# Nanobody swaps against a VRR-NUC domain-containing protein

A phenylalanine on a helix of the target, a bacterial VRR-NUC domain-containing protein, lies among several side chains of the starting nanobody. All structures and binding outcomes described here are computed predictions, not measurements.

Target sequence: MSNGVVEGFNPAKKPKKREFKIEDYLKEQVEKIGGKCYKFVSPGYDGMPDRIVVFSGCVIFVETKRPGKKPRALQKIRLEELQMQGVITAVVSTKKEADFIVDFLSTRYWRT

Starting nanobody: EVQLVESGGGLVQAGGSLRLSCVASGITLSDKFMAWYRQPPGNERDWVATIGETLALYADSVKGRFTVSRDNAKNTLYLQMNSLEPEDTATYYCWDRKRNIWGQGTLVTVSS

Numbering is sequential along each chain, without an antibody scheme. That phenylalanine, target Phe100, meets binder Phe33 in CDR1 and Thr50, Leu55 and Leu57 in CDR2. Target Phe104 extends the hydrophobic patch, while target Lys96, Glu97 and Asp103 supply charges. Every swap is in the binder and is made on the incumbent, the best design so far.

## p.Thr54Arg

As a variant of the starting design, p.Thr54Arg is predicted to be a much weaker binder. Thr54, in CDR2, hydrogen-bonds to target Glu97. Arginine could in principle pair with that carboxylate, but the design has no reliable pose, so the loss is unexplained.

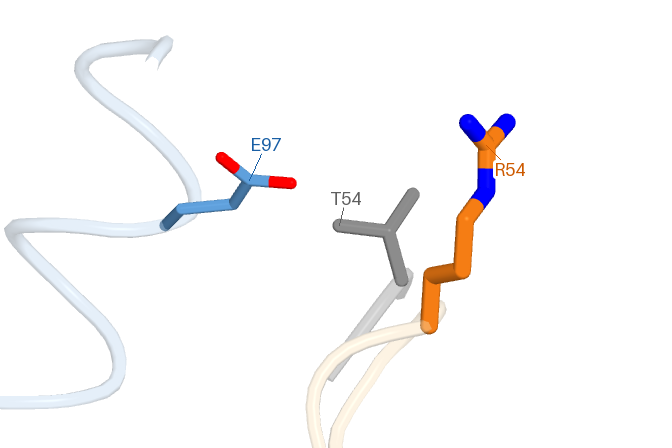
The p.Thr54Arg swap beside target Glu97, with the old side chain gray, the new one orange and the target blue. Throughout, dashed lines are the polar contacts of just the one model drawn; the discussion ignores those that don't recur across predictions.

## p.Thr50Ile, p.Glu53Asp and p.Leu57Tyr

From what the model says, p.Thr50Ile with p.Glu53Asp and p.Leu57Tyr likely diminishes binding severely. In the incumbent, Thr50 and Leu57 cover target Phe100 and Phe104, Leu57 also reaches Ile88, and Glu53 forms a salt bridge with target Lys96. No dependable pose emerges, and these CDR2 swaps cannot be separated.

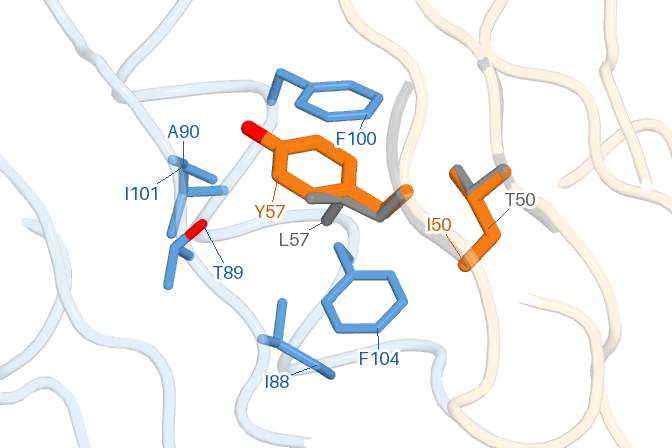
The p.Leu57Tyr and p.Thr50Ile swaps, overlaid on the earlier pose, near target Ile88, Phe100 and Phe104.

## p.Ile51Phe

Predicted binding after p.Ile51Phe is far worse than that of the incumbent. Ile51, in CDR2, only grazes target Phe100, and the variant's placement is uncertain. Contacts explain little here, although the larger ring may disturb the loop's own packing.

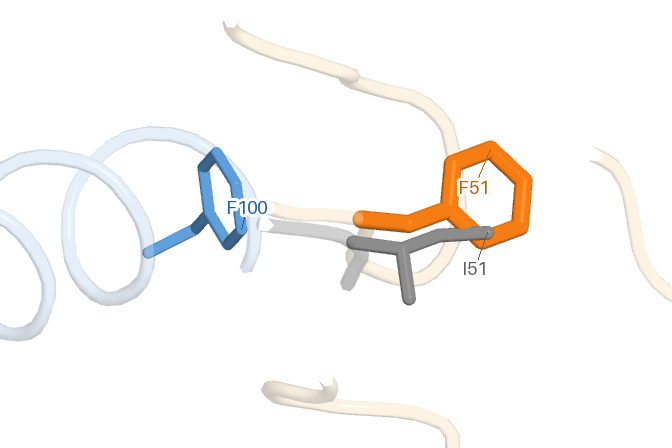
The p.Ile51Phe swap near target Phe100.

## p.Leu55Val

According to the structural model, p.Leu55Val sharply decreases binding. Leu55, in CDR2, lies against target Glu97 and Phe100. Valine is shorter and branches nearer the backbone, so it may fail to reach them, though there is no trustworthy pose to confirm this.

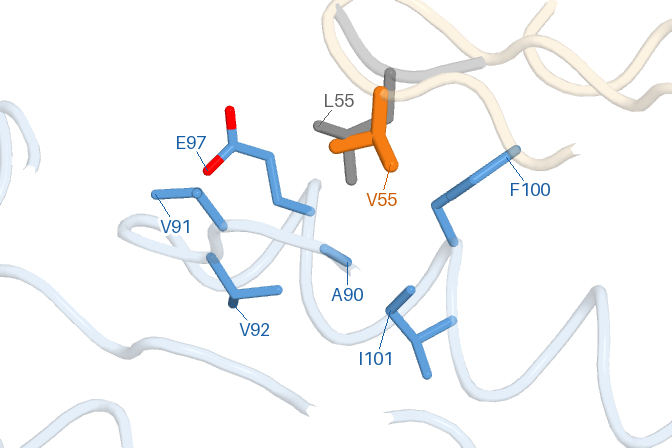
The p.Leu55Val swap among target Ala90, Glu97, Phe100 and Ile101.

## p.Ile51Met and p.Glu53Gln

The design with p.Ile51Met and p.Glu53Gln is expected to bind less avidly than the incumbent. Ile51 has little contact to lose, whereas glutamine lacks the charge that pairs Glu53 with target Lys96. That is a plausible cost, but the pose is unresolved and either swap could be responsible.

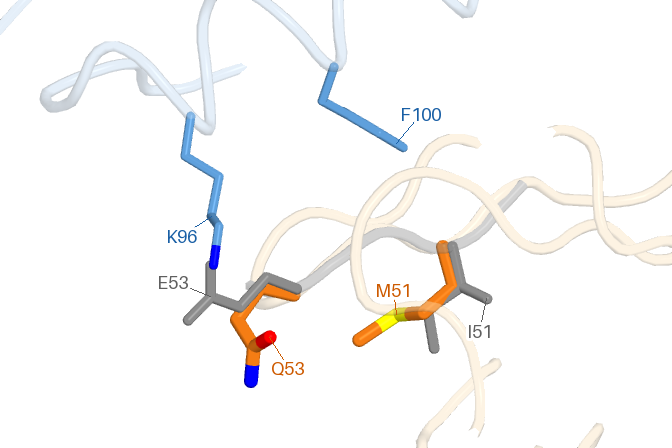
The p.Glu53Gln and p.Ile51Met swaps near target Lys96 and Phe100.

## p.Phe33Met

Per the model, binding after p.Phe33Met moves upward. Phe33, in CDR1, rests on target Phe100 and Asp103; methionine keeps both and adds Phe104. A flexible hydrophobic chain probably follows the helix surface better than a rigid ring. This design becomes the incumbent.

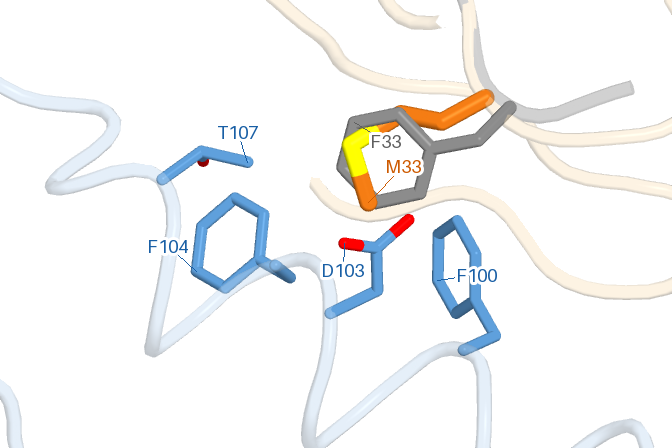
The p.Phe33Met swap against target Phe100, Asp103 and Phe104.

## p.Gly52Asn

As a variant of the incumbent, p.Gly52Asn is predicted to be a far weaker binder. Gly52, in CDR2, just brushes target Phe100, and the variant cannot be placed with confidence. The loop may need glycine's small size or backbone freedom.

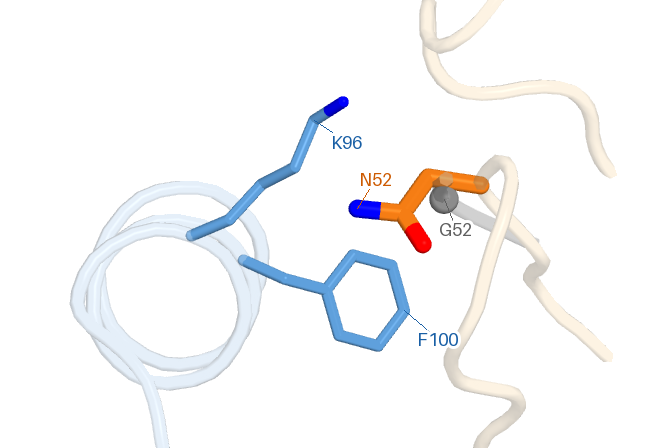
The p.Gly52Asn swap near target Lys96 and Phe100.

## p.Thr50Ser and p.Leu57Phe

From what the model says, p.Thr50Ser with p.Leu57Phe likely enhances binding. Leu57 in the incumbent touches target Phe100 and Phe104, and phenylalanine extends this to Ile60, Ile88, Ala90 and Ile101. Ser50 keeps target Phe100 but loses Phe104. The ring appears to fill a hydrophobic pocket between helix and strands, although neither swap is tested alone.

Elsewhere, binder Asp31 gains a salt bridge to target Lys96 and binder Leu55 reaches target Ala90, while framework Trp47, Asp60 and Lys63 lose contacts. Both swaps carry forward.

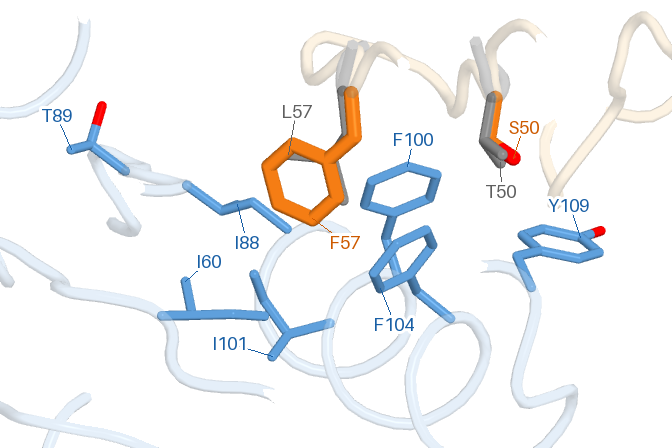
The p.Leu57Phe and p.Thr50Ser swaps among target Ile60, Ile88, Phe100, Ile101 and Phe104.

## p.Ser50Phe and p.Gly52Gln

Modelled binding after p.Ser50Phe and p.Gly52Gln is much worse than that of the incumbent. Phe50 adds target Phe104 and Tyr109 to serine's contact with Phe100, and Gln52 presses on the Phe100 ring that glycine only skims. Binder Trp47 also gains target Trp110. The added contacts do not explain the decline; crowding is one possibility.

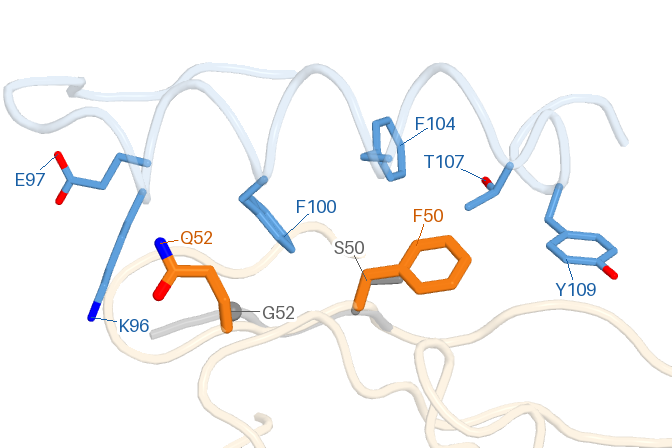
The p.Ser50Phe and p.Gly52Gln swaps near target Phe100, Phe104 and Tyr109.

## p.Asp31Glu, p.Glu53Gln and p.Phe57Tyr

According to the structural model, combining p.Asp31Glu, p.Glu53Gln and p.Phe57Tyr greatly decreases binding. Asp31 in CDR1 and Glu53 both pair with target Lys96; the swaps lengthen one and neutralize the other. Tyrosine also brings a hydroxyl to the hydrophobic pocket around Phe57. Any of these could matter, and no firm pose distinguishes them.

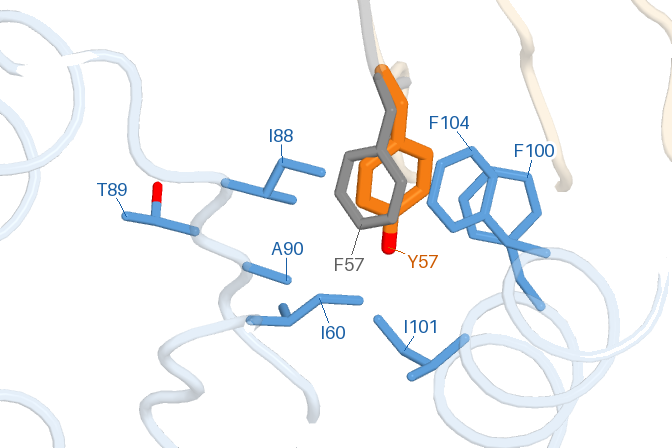
The p.Phe57Tyr swap, overlaid on the earlier pose, among target Ile60, Ile88, Ala90 and Phe104.

## p.Thr54Arg with Met33, Ser50 and Phe57 in place

The p.Thr54Arg design is expected to bind about as well as the incumbent. Arginine replaces threonine's hydrogen bond to target Glu97 with a salt bridge and also bonds to the backbone of target Val91. The cost of ordering a long side chain may offset these gains. The contrast with the same swap in the starting design suggests that its effect depends on the surrounding interface. Thr54 stays.

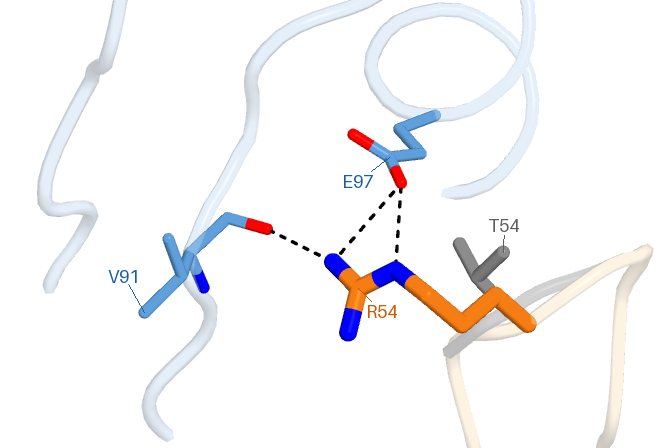
The p.Thr54Arg swap beside target Val91 and Glu97.

## p.Leu29Ile, p.Ser50Thr and p.Trp95Met

Per the model, binding after p.Leu29Ile, p.Ser50Thr and p.Trp95Met rises above that of the incumbent. The restored Thr50 touches target Phe104 and Tyr109 as well as Phe100, perhaps because its methyl group fills a small gap. Position 29 in CDR1 makes no lasting target contact with either residue, and Met95 in CDR3 gives up tryptophan's marginal touch on target Thr107.

In the framework, Tyr37 and Lys63 gain hydrogen bonds to the backbones of target Tyr109 and Val87, respectively, and Trp47 meets target Trp110. Binder Asp31 loses its salt bridge, and Leu55 leaves target Ala90. No swap can be credited alone, and all three carry forward.

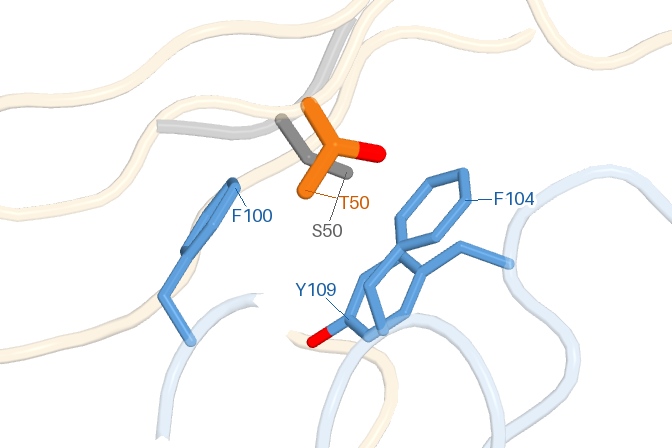
The p.Ser50Thr swap against target Phe100, Phe104 and Tyr109.

## p.Glu53Gln and p.Thr54His

As a variant of the incumbent, p.Glu53Gln with p.Thr54His is a much weaker predicted binder. The salt bridge to target Lys96 and the hydrogen bond to target Glu97 both give way to glancing contacts. Losing these neighboring polar anchors together probably loosens CDR2.

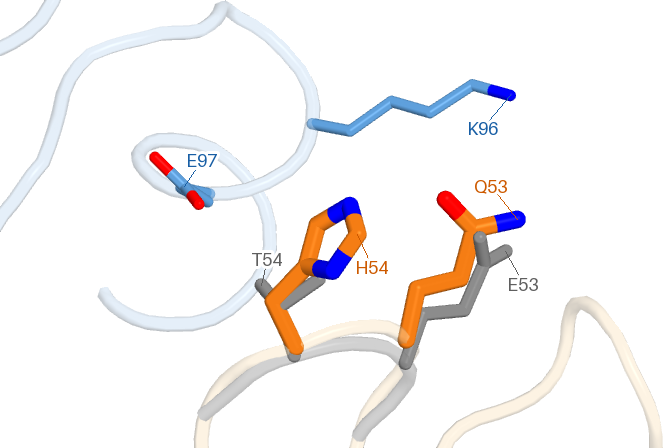
The p.Glu53Gln and p.Thr54His swaps near target Lys96 and Glu97.

## p.Gly52Ala and p.Phe57Tyr

From what the model says, p.Gly52Ala with p.Phe57Tyr likely diminishes binding heavily, and no credible pose results. Alanine adds a methyl group near target Phe100, and tyrosine adds a hydroxyl to the ring occupying the hydrophobic pocket. Both sites may be sensitive to small additions, but either alone could account for the loss.

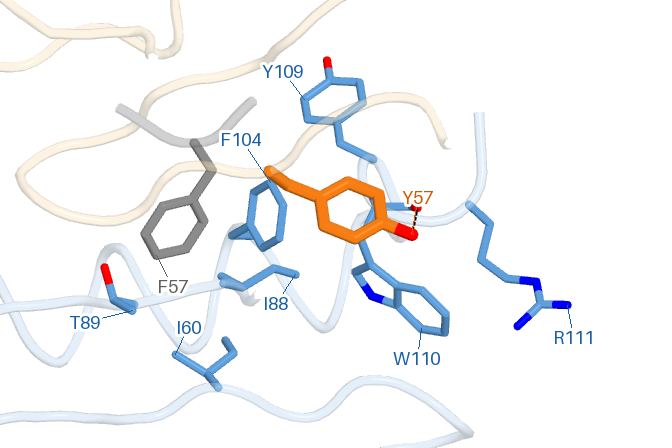
The p.Phe57Tyr swap near target Ile60, Ile88 and Phe104.

## p.Met33Leu, p.Gly52Leu and p.Glu53Asp

Predicted binding after p.Met33Leu, p.Gly52Leu and p.Glu53Asp is far below that of the incumbent. Leu33 gains a backbone hydrogen bond with target Tyr109 but loses Phe100, which Leu52 now contacts. Asp53 no longer pairs with target Lys96 and sits near the like charge of Glu97. Binder Thr50 loses target Phe100, and binder Thr54 and Leu55 lose target Glu97, suggesting that CDR2 has shifted.

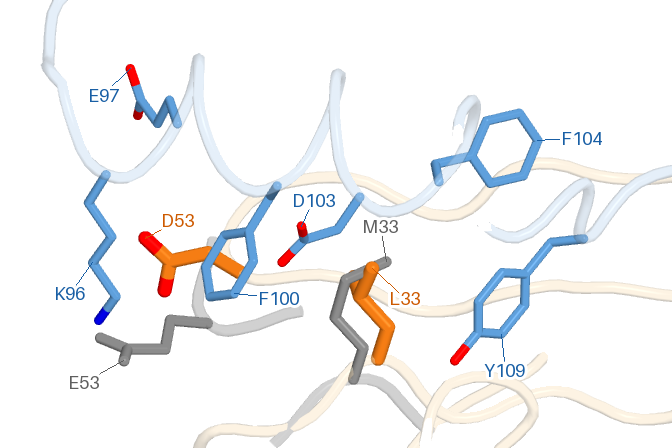
The p.Met33Leu and p.Glu53Asp swaps near target Lys96, Glu97, Phe100 and Tyr109.

## p.Met33Trp and p.Glu53Asp

According to the structural model, p.Met33Trp with p.Glu53Asp strongly decreases binding. Asp53 retains the salt bridge to target Lys96 here. Trp33 keeps target Phe100 and Asp103 but trades Phe104 and Tyr109 for Asp99, and binder Arg97 loses its bond to the backbone of target Arg111. The bulky indole is the likelier cause, though it is not isolated.

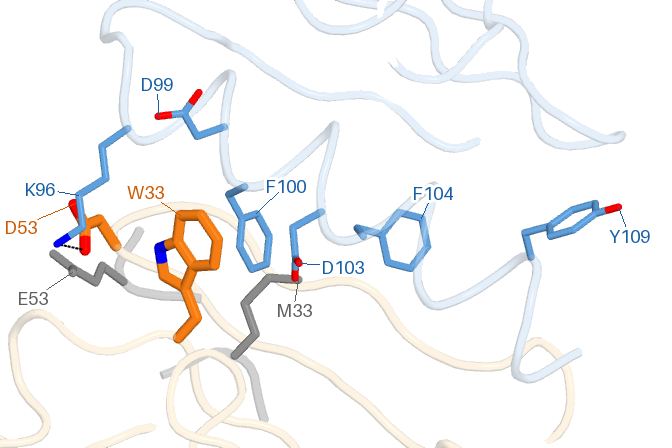
The p.Met33Trp and p.Glu53Asp swaps near target Lys96, Asp99, Phe100 and Asp103.

## p.Ala35Gly and p.Thr54Tyr

The design with p.Ala35Gly and p.Thr54Tyr is expected to bind far less avidly than the incumbent. Glycine removes the CDR1 methyl group that rests on target Tyr109. Tyr54 lies against target Lys96 and Glu97 but lacks threonine's hydrogen bond. New contacts from binder Met33, Tyr37 and Arg97 to the target's C-terminal loop apparently do not compensate.

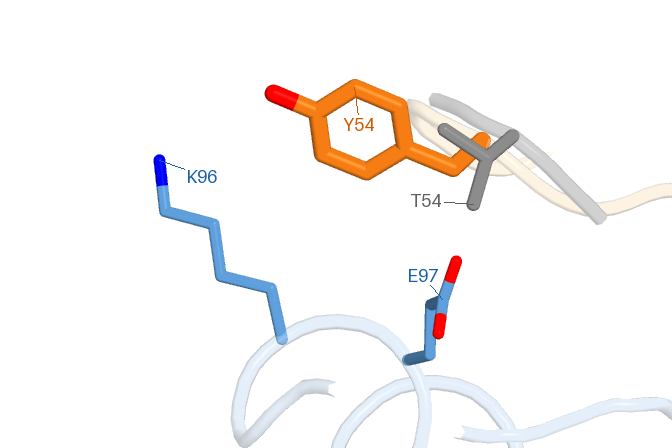
The p.Thr54Tyr swap beside target Lys96 and Glu97.

## p.Arg97Met

Per the model, binding after p.Arg97Met moves downward. Arg97, in CDR3, hydrogen-bonds to the backbone of target Thr107, Arg108 and Arg111. Methionine keeps the packing against Thr107 and Tyr109 but cannot donate those bonds. Binder Met33, Ala35 and Thr50 also lose target Tyr109, suggesting that arginine holds the target's C-terminal loop in place.

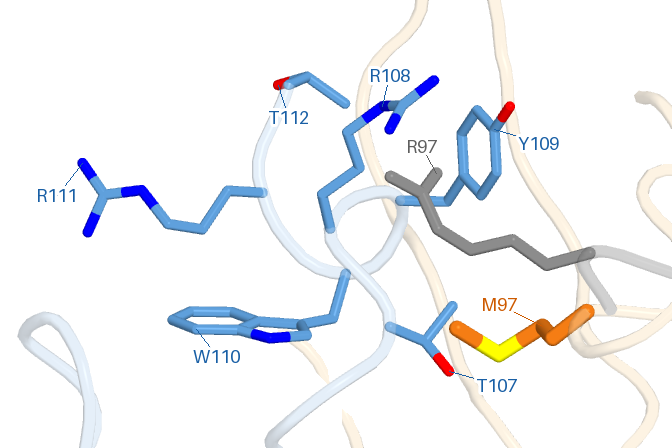
The p.Arg97Met swap near target Thr107, Arg108, Tyr109 and Arg111.

## The final design

The best design overall is the one produced by p.Leu29Ile, p.Ser50Thr and p.Trp95Met. It differs from the start by p.Leu29Ile, p.Phe33Met, p.Leu57Phe and p.Trp95Met, with position 50 back at threonine. Its interface is modelled with confidence, and its predicted binding is far better than that of the starting nanobody.

Final sequence: EVQLVESGGGLVQAGGSLRLSCVASGITISDKMMAWYRQPPGNERDWVATIGETLAFYADSVKGRFTVSRDNAKNTLYLQMNSLEPEDTATYYCMDRKRNIWGQGTLVTVSS

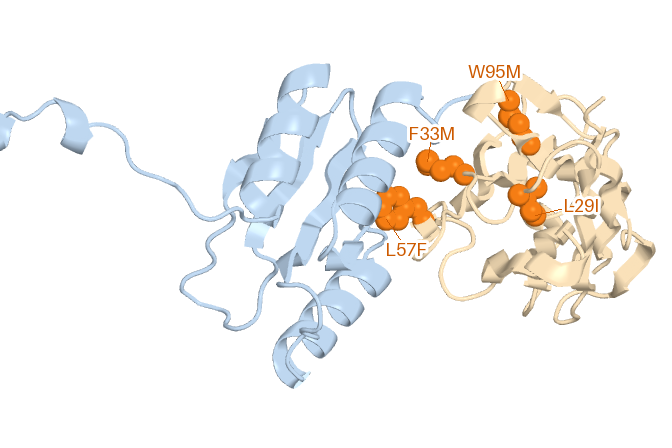
The final complex, with the target pale blue, the binder pale orange and the side chains that differ from the start as orange spheres.

## What the target wants from a binder

The predictions favor a fitted hydrophobic cover for target Phe100 and Phe104: flexible methionine at binder position 33, compact threonine at 50, leucine at 55, and phenylalanine at 57 reaching toward target Ile60 and Ile88. At the polar edge, they favor binder Glu53 opposite target Lys96 and a hydrogen-bond donor at 54 for target Glu97. Binder Arg97 and Tyr37 engage the backbone of the target's C-terminal loop, Ala35 and Trp47 support its Tyr109, and binder Lys98 pairs with target Asp103.

The predictions argue against replacing binder Ile51 or Gly52, shortening Leu55, or removing the donors of Arg97. Designs with tyrosine at 57, aspartate or glutamine at 53, tryptophan at 33, or an aromatic residue at 50 or 54 also fare poorly, though always alongside other swaps. Additional contacts alone do not ensure better predicted binding.